The target is the mRNA interferase YafQ from Gammaproteobacteria, with the sequence: MLKIRYSNHFKKDFKKVRNLPLPDLKAIFEVISTLEKGLTLDKKYKDHELSGNWAKFRECHIKPDQLLIYKINSDELQLARLGTHSDLF

The starting antibody Fv, with heavy (HC) and light (LC) chains each numbered sequentially, is: VH: QVQLVQSGAEVKKPGASVKVSCKASGYTFTDFNMHWVRQAPGQGLEWVGWINPKNGETFYAQKFRGRVTMTRDTSISTAYMELSRLRSDDTAVYYCARKADLEEDHRYVLDPWGRGTLVTVSS VL: QAVLTQPPSVSGAPGQRVTISCTGSSSNAAVLMPVHWYQQLPGTAPKLLIYEDDERHSGVPDRFSGSKSGTSASLAITGLQAEDEADYYCQSVDVSGELLVFGGGTQLTVL

The predicted pose of the binder on its target:
Amino acid sequence: MLKIRYSNHFKKDFKKVRNLPLPDLKAIFEVISTLEKGLTLDKKYKDHELSGNWAKFRECHIKPDQLLIYKINSDELQLARLGTHSDLF
Amino acid sequence: QVQLVQSGAEVKKPGASVKVSCKASGYTFTDFNMHWVRQAPGQGLEWVGWINPKNGETFYAQKFRGRVTMTRDTSISTAYMELSRLRSDDTAVYYCARKADLEEDHRYVLDPWGRGTLVTVSS
Amino acid sequence: QAVLTQPPSVSGAPGQRVTISCTGSSSNAAVLMPVHWYQQLPGTAPKLLIYEDDERHSGVPDRFSGSKSGTSASLAITGLQAEDEADYYCQSVDVSGELLVFGGGTQLTVL
């Protein structure tokens, strides 16, 4: 199990989704749990590396317009951002 | 003034069903989900589920699926919870509680609550 | 993780400060999901006090406050008064279980 670090920006991002329906919340936490275990995300999440300002970070699509930006570094999972494409980019 | 008025106490035998009512006033009934929460004597609070009174959509805690049915009658602003195949450990006060009306949407915050309906299941 | 753990009872003298803890079993949901607080006076229904960790509901005196750090939330009551004698419940969401979850409740006695 990786140690999770929640960035301050991620915590703020998460406040915007804390009131989603339970199945939608569950989907977010299932992705985070999979990454915490060091497992590969299902292909449907379109997980990929980012470049430029986000070099060494990864992005996945929990839903088509719900993006998680994260980094795995040694034994840590760093959760950076959660939001729509327009909010993040 | 927002009020939730619940039906009176019920005594049932094991195997029976009970239907509790919750009449809303002082707000637009169809704008807010109605939740049901129970409290066994001397115990804490246990969430049962919710109904969206606008469209009748329901969501039940897994423990109650197959035994609970939530309905509503929008013409009289009343929500109902029916629990079937009752057993002694269903003895509790059953509360209706509205999704809170707060400045931002807070789906899982409850305000106000009804006064509760005691359902006693005994042989 | 569906468990919110509260002390079964706390007590304080009038005018004092008490705190009531609410600790989620370790998980990402306990860290990320908000905690809400309800007061239940004897023989009555619960009443919303604090929502979203630290927001006071309308009409709640400012001597009630909430906070959260990590997996643990806290309700603080300062200037304790006799009418504060009640049961207090924290509440959050068990995301994996797809249900709302309440703590076991804390009985506050004002001595």
């Amino acid at each position: 199990m990786l140690k999770i670090r929640y960035s301050n920006h991620f915590k703020k991002d998460f406040k915007k989704v804390r009131n989603l329906p339970l199945p939608d919340l569950k989907a977010i936490f299932e992705v985070i749990s999979t990454l915490e275990k060091g497992l590969t995300l299902d292909k449907k999440y379109k997980d990929h590396e980012l470049s430029g300002n986000w070099a060494k970070f990864r992005e996945c699509h929990i839903k088509p317009d719900q993006l998680l930006i994260y980094k795995i570094n040694s034994d840590e999972l760093q959760l950076a951002r959660l939001g729509t494409h327009s909010d993040l980019f | 003034q927002v009020q939730l008025v619940q039906s009176g106490a019920e005594v049932k035998k094991p195997g029976a069903s009970v239907k509790v009512s919750c009449k809303a006033s002082g707000y637009t009934f169809t704008d807010f989900n109605m939740h049901w929460v129970r409290q066994a004597p001397g115990q804490g609070l246990e969430w049962v589920g919710w109904i969206n009174p606008k469209n009748g959509e329901t969501f039940y805690a897994q423990k109650f699926r197959g035994r609970v049915t939530m309905t509503r009658d929008t013409s009289i602003s009343t929500a109902y919870m029916e629990l079937s195949r009752l057993r002694s450990d269903d003895t509790a006060v059953y509360y209706c509680a509205r999704k809170a009306d707060l400045e931002e949407d807070h789906r899982y915050v409850l305000d106000p609550w009804g006064r509760g309906t005691l359902v006693t299941v005994s042989s | 993780q569906a468990v919110l753990t509260q002390p079964p009872s706390v007590s304080g003298a009038p005018g004092q400060r008490v705190t009531i803890s609410c600790t989620g079993s370790s998980s990402n949901a306990a860290v990320l999901m908000p905690v809400h607080w309800y007061q239940q006076l004897p023989g009555t229904a619960p009443k919303l006090l604090i929502y979203e960790d630290d927001e006071r509901h309308s009409g709640v005196p400012d001597r009630f406050s909430g906070s959260k750090s990590g997996t643990s939330a806290s309700l603080a009551i300062t200037g304790l008064q006799a009418e504060d004698e009640a049961d207090y419940y924290c509440q959050s969401v068990d995301v994996s279980g797809e249900l709302l979850v309440f703590g076991g409740g804390t009985q506050l006695t004002v001595l």

All structures and binding outcomes here come from prediction, and none has been measured.

The first variant makes the change LC P34A, replacing a CDR-L1 proline that rests against target R18. After this change, the predicted affinity is much lower, and the starting design is kept. The variant cannot be placed on the target with confidence, so its contacts are unknown. The proline ring may both support R18 and hold CDR-L1 in shape, which the smaller, more flexible alanine would do less well.

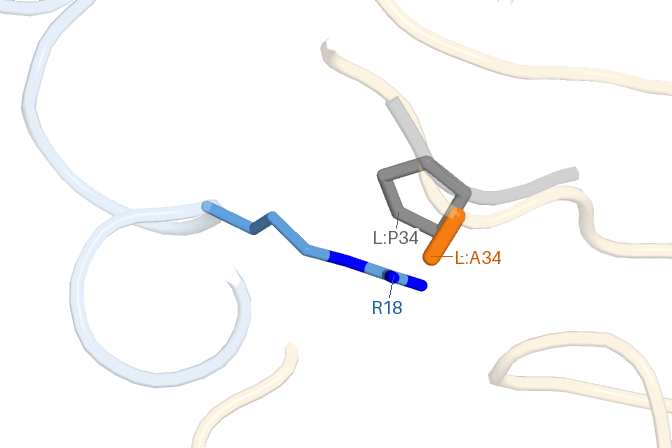
LC P34A laid onto the earlier pose beside target R18, with the old side chain gray, the new one orange and the target residue blue. Each close-up shows one of several predicted models, with close polar atoms joined by dashes; only those that persist from model to model count as bonds in the text.

HC H106G removes a CDR-H3 histidine that only grazes target N19. With glycine in place, modelled binding stays about level, and the change is not adopted. The glycine backbone hydrogen-bonds to N19, while HC F59 loses its contact with target L22, so the gain and the loss may cancel.

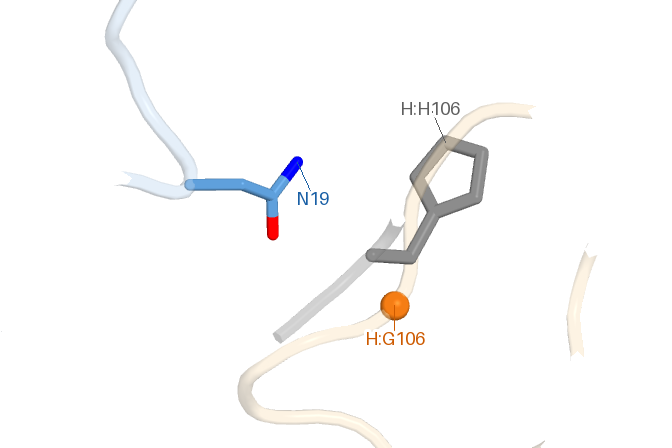
HC H106G beside target N19.

LC S96D alters a CDR-L3 serine that has no persistent contact with the target. The net result is that predicted binding is essentially unaffected, and the starting design stands. The aspartate finds no lasting partner either, which probably explains why the added charge matters little.

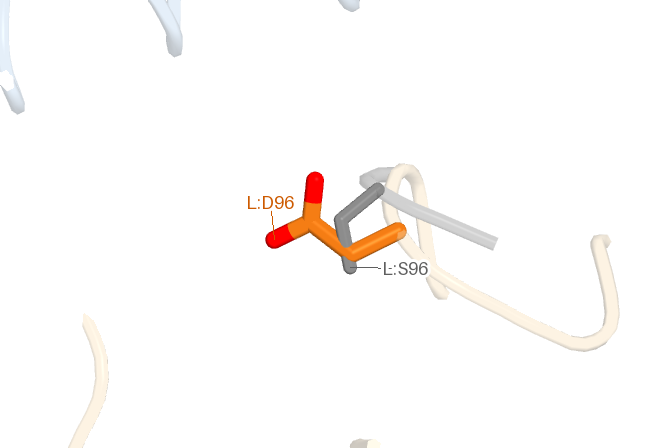
LC S96D, with no target residue near enough to draw.

LC A30G + LC P34A changes a CDR-L1 alanine with no stable target contact and the proline that lies against target R18. If this pair is introduced, binding is expected to weaken greatly, so neither change is kept. No reliable pose emerges. Since LC P34A alone does similar harm, losing the proline is a sufficient explanation, and the glycine evidently fails to rescue it.

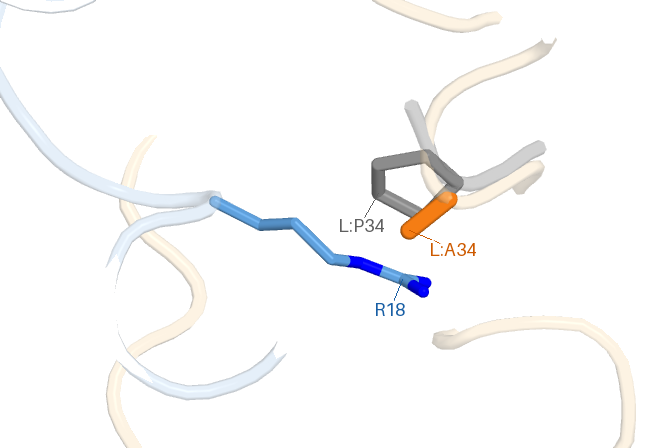
LC P34A from the paired variant, laid onto the earlier pose beside target R18.

HC K54Q + HC D101N + LC S96D alters CDR-H2, CDR-H3 and CDR-L3, at positions that do not consistently touch the target. The prediction is improved binding relative to the start, and this variant becomes the best design so far. None of the new residues engages the target steadily, so contacts do not explain the gain. LC S96D is neutral alone, which suggests a role for the HC changes or for the combination, but singles out neither HC change.

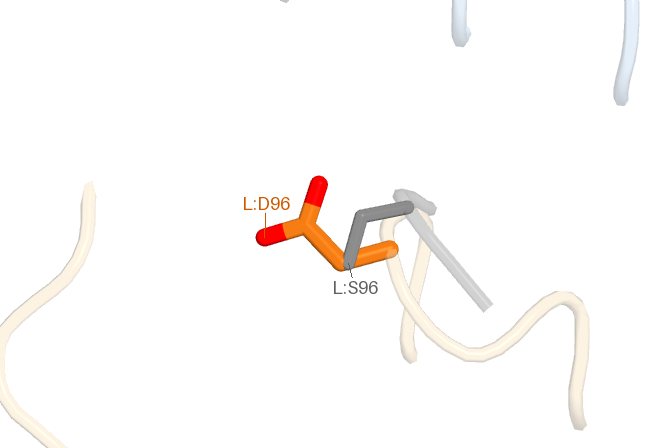
LC S96D in the triple variant, with no target residue within drawing range.

HC E104D shortens an acidic CDR-H3 side chain that has no regular partner on the target. After the change, computed affinity is about the same, and the glutamate is retained. Aspartate likewise forms no lasting contact, consistent with a charge-preserving swap away from the main interface.

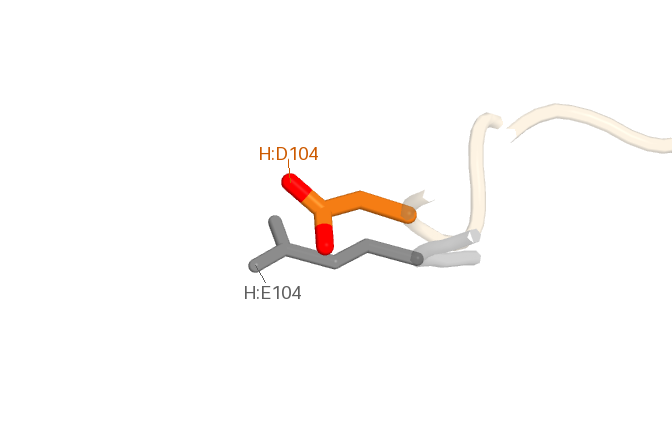
HC E104D, with no target residue close enough to show.

HC E104P + LC N28L changes that same glutamate and a CDR-L1 asparagine that hydrogen-bonds to target Y6 and lies against target F29. With both in place, predicted binding stays roughly level, and the pair is set aside. The leucine gives up the hydrogen bond but meets target I4, Y6, F29 and I32, and LC L32 gains a backbone hydrogen bond to target R18. The wider nonpolar contact may be offset by the lost bond or by a cost of proline in CDR-H3.

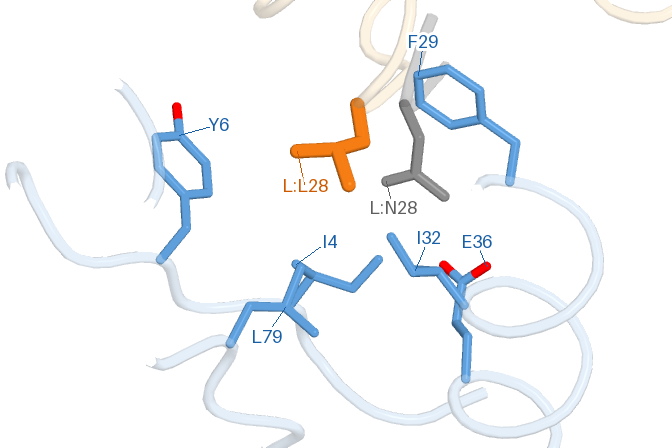
LC N28L among target I4, Y6, F29, I32, E36 and L79.

LC L32M + LC E98Q replaces a CDR-L1 leucine seated among target Y6, F10, F14 and F29, and a CDR-L3 glutamate that, in the best design so far, touches target L22 and forms a salt bridge with target K26. The upshot is much poorer predicted binding, and both changes are dropped. Methionine reaches the same aromatic residues, whereas glutamine keeps no steady contact. The lost salt bridge is a plausible cause, but a flexible methionine could also fit the aromatic cluster less well than a branched leucine, and the effects cannot be separated.

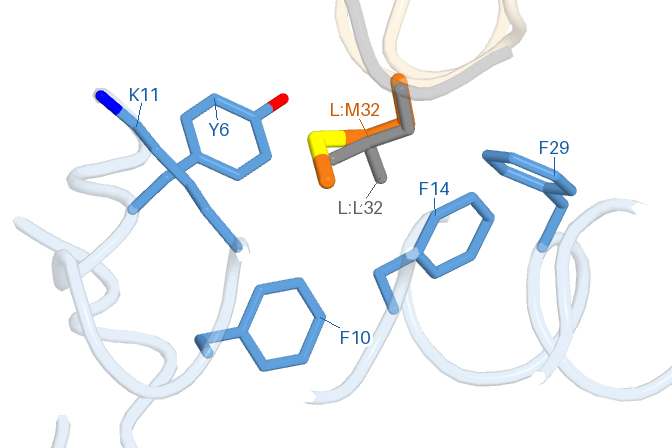
LC L32M among target Y6, F10, K11, F14 and F29.

HC H106G + LC N28L replaces the histidine that brushes target N19 and the asparagine that contacts target Y6 and F29. If the two are introduced together, binding is predicted to improve, and both are carried into the new best design so far. The glycine only skims N19, while the leucine trades the Y6 hydrogen bond for packing against target Y6, F29 and I32. Leucine plausibly suits this nonpolar surface between strand and helix. However, each change has appeared in a neutral variant, so the gain may depend on the pairing or the background.

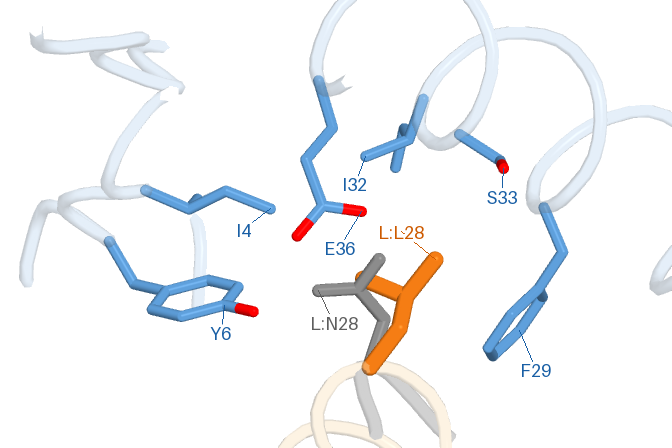
LC N28L with target I4, Y6, F29, I32, S33 and E36.

LC V31M lengthens a CDR-L1 side chain that sits against target Y6. After this change, the predicted affinity is lower, and valine stays. Methionine still touches Y6 and LC L28 picks up target I4, but LC L32 loses target F29. The longer side chain may nudge its neighbour out of position in the aromatic cluster.

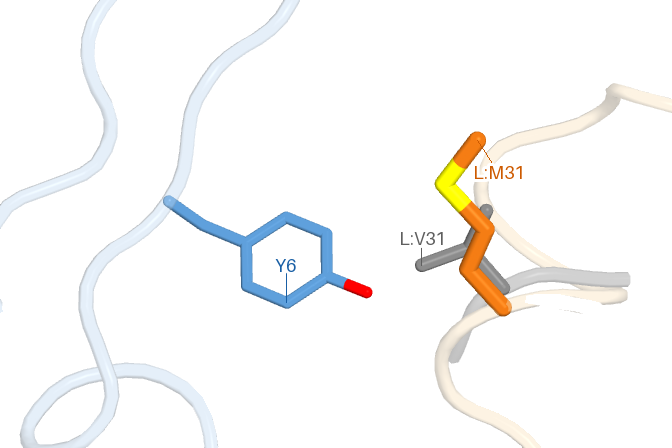
LC V31M beside target Y6.

HC N101E + HC R107Q falls within CDR-H3. The asparagine has no stable target contact, whereas the arginine lies along target N19, L20 and P21, with hydrogen bonds to N19 that involve the backbone of each residue. With both changes in place, modelled binding falls sharply, and the variant is discarded. Glutamine keeps its own backbone bond and some packing at N19, but loses L20, P21 and the bond to the target backbone. A new backbone bond from HC D105 to N19 does not compensate. Reduced coverage of the target loop is the likely cause, though the charge at HC 101 may contribute.

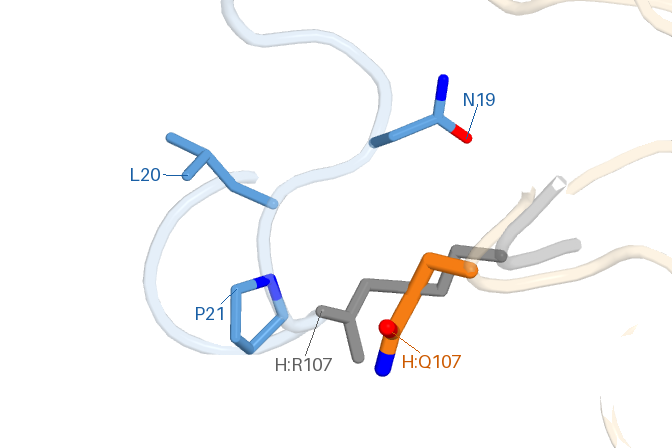
HC R107Q with target N19, L20 and P21.

HC R107W changes only the arginine that follows target N19 to P21. The result is far poorer predicted binding, so arginine is retained. The pose shifts, with tryptophan lying against target F14 and R18 and hydrogen-bonding to the R18 backbone. HC Y108 loses its contact with N19 and its bonds to the backbone of target L20 and L22. The rigid, bulky ring apparently cannot follow the loop as arginine does, and its new contacts come at the expense of its neighbour's.

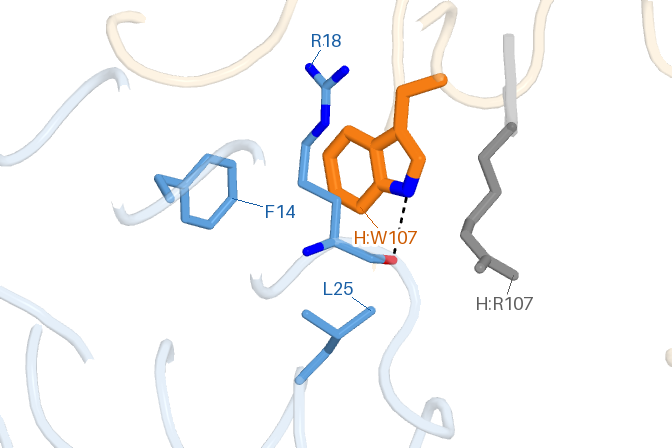
HC R107W with target F14, R18 and L25, the old binder laid onto the new pose.

HC E104D + HC R107Q + LC V31I alters a glutamate that now grazes target N19, the arginine along the target loop, and the valine against target Y6. If these are introduced, binding is expected to weaken markedly, and none is carried forward. Aspartate and isoleucine keep their predecessors' contacts, but glutamine only brushes N19, L20 and P21. HC Y108 loses N19 and LC L32 loses Y6, although LC L28 gains target I4. Removal of the arginine is again suspect, with a possible further cost from extra bulk at LC 31.

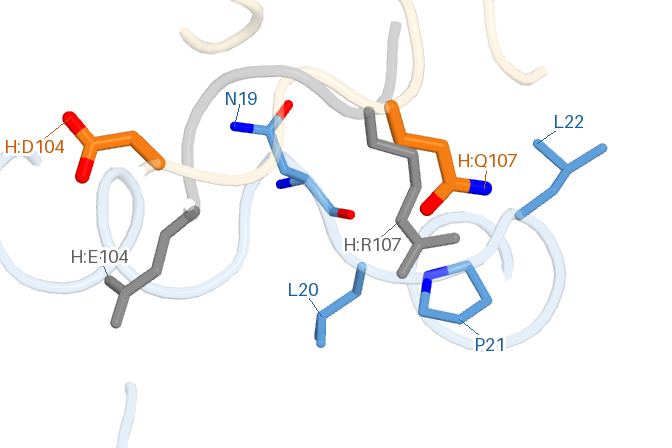
HC R107Q and HC E104D with target N19, L20, P21 and L22.

HC Y108N replaces the CDR-H3 tyrosine that contacts target N19 and L25 and hydrogen-bonds to the backbone of target L20 and L22. The prediction is greatly weakened binding relative to the best design so far, which keeps its tyrosine. Asparagine retains the L20 bond and touches L22, but loses the rest. HC R107 also loses its N19 hydrogen bonds and its L20 contact, and new contacts from HC F59 to target P23 and LC L28 to target I4 do not make up the difference. The tyrosine and arginine therefore seem to position each other.

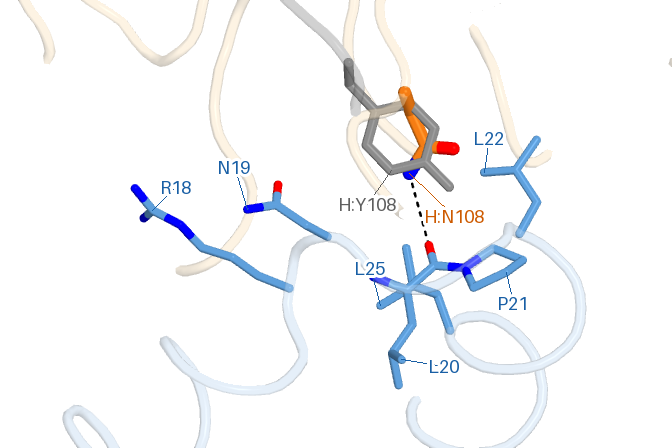
HC Y108N with target R18, N19, L20, P21, L22 and L25.

HC D105S replaces a CDR-H3 aspartate in marginal contact with target N19. After this change, the predicted affinity is higher, and the variant becomes the best design so far. Serine touches N19 just as lightly, while LC V95 exchanges target L22 for K26. These contacts do not clearly explain the gain, though a small neutral residue may be easier to accommodate than a carboxylate at the interface edge.

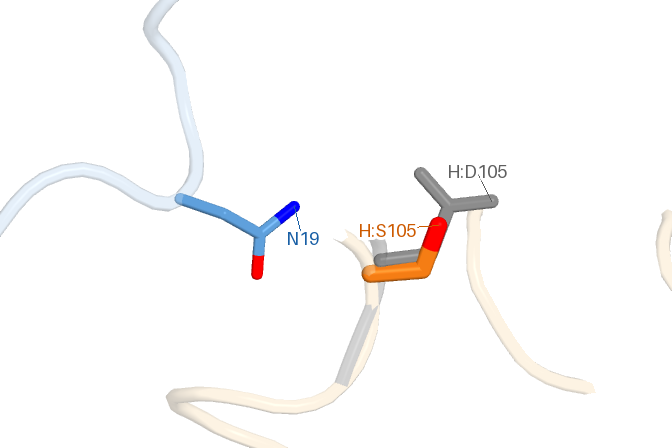
HC D105S beside target N19.

HC R107D + LC M33F + LC V95I changes the arginine along target N19 to P21, a CDR-L1 methionine touching target F14, R18, L25 and F29, and a CDR-L3 valine against target L25, K26 and F29. With all three in place, computed binding falls steeply, and the variant is rejected. Aspartate keeps only a backbone bond to N19, phenylalanine loses R18 and L25, and isoleucine preserves the valine's contacts. HC Y108 again loses N19 and its bonds to the target backbone. The damage resembles that of other HC R107 replacements, but the LC changes may add to it.

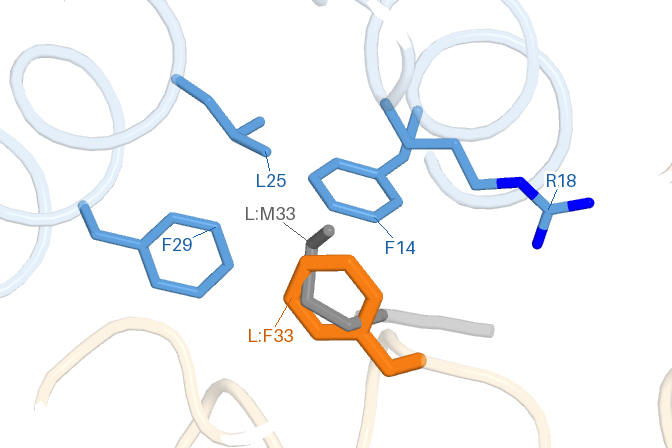
LC M33F among target F14, R18, L25 and F29.

The best design overall carries HC K54Q + HC D101N + HC D105S + HC H106G + LC N28L + LC S96D. Its interface is confidently modelled, and it is predicted to bind far better than the start. Its sequence is: VH: QVQLVQSGAEVKKPGASVKVSCKASGYTFTDFNMHWVRQAPGQGLEWVGWINPQNGETFYAQKFRGRVTMTRDTSISTAYMELSRLRSDDTAVYYCARKANLEESGRYVLDPWGRGTLVTVSS VL: QAVLTQPPSVSGAPGQRVTISCTGSSSLAAVLMPVHWYQQLPGTAPKLLIYEDDERHSGVPDRFSGSKSGTSASLAITGLQAEDEADYYCQSVDVDGELLVFGGGTQLTVL

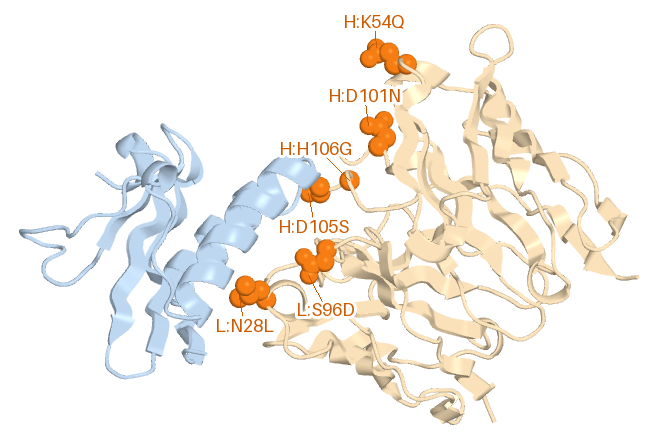
The final complex, with the target pale blue, the binder pale orange and side chains that differ from the start as orange spheres.

The predictions favor a binder that holds both the target loop around N19 and the adjoining aromatic surface. On the loop, they favor a long, flexible arginine at HC 107 beside a tyrosine at HC 108, combining packing with hydrogen bonds to the target backbone. Target R18 rests against LC P34 and forms salt bridges with LC E52 and D53, although these acidic residues are never varied.

Across target Y6, F10, F14, L25 and F29, the favored design presents aliphatic side chains: LC L28, A29, V31, L32, M33 and V95. Its predicted gains come from changes around an intact core, including small neutral residues at HC 105 and 106, with only HC D105S shown to help as a single change. The predictions argue against replacing HC R107, HC Y108 or LC P34 and against enlarging LC V31. Less certainly, because the evidence comes from combined changes, they also favor leaving LC L32, M33 and E98 as they are.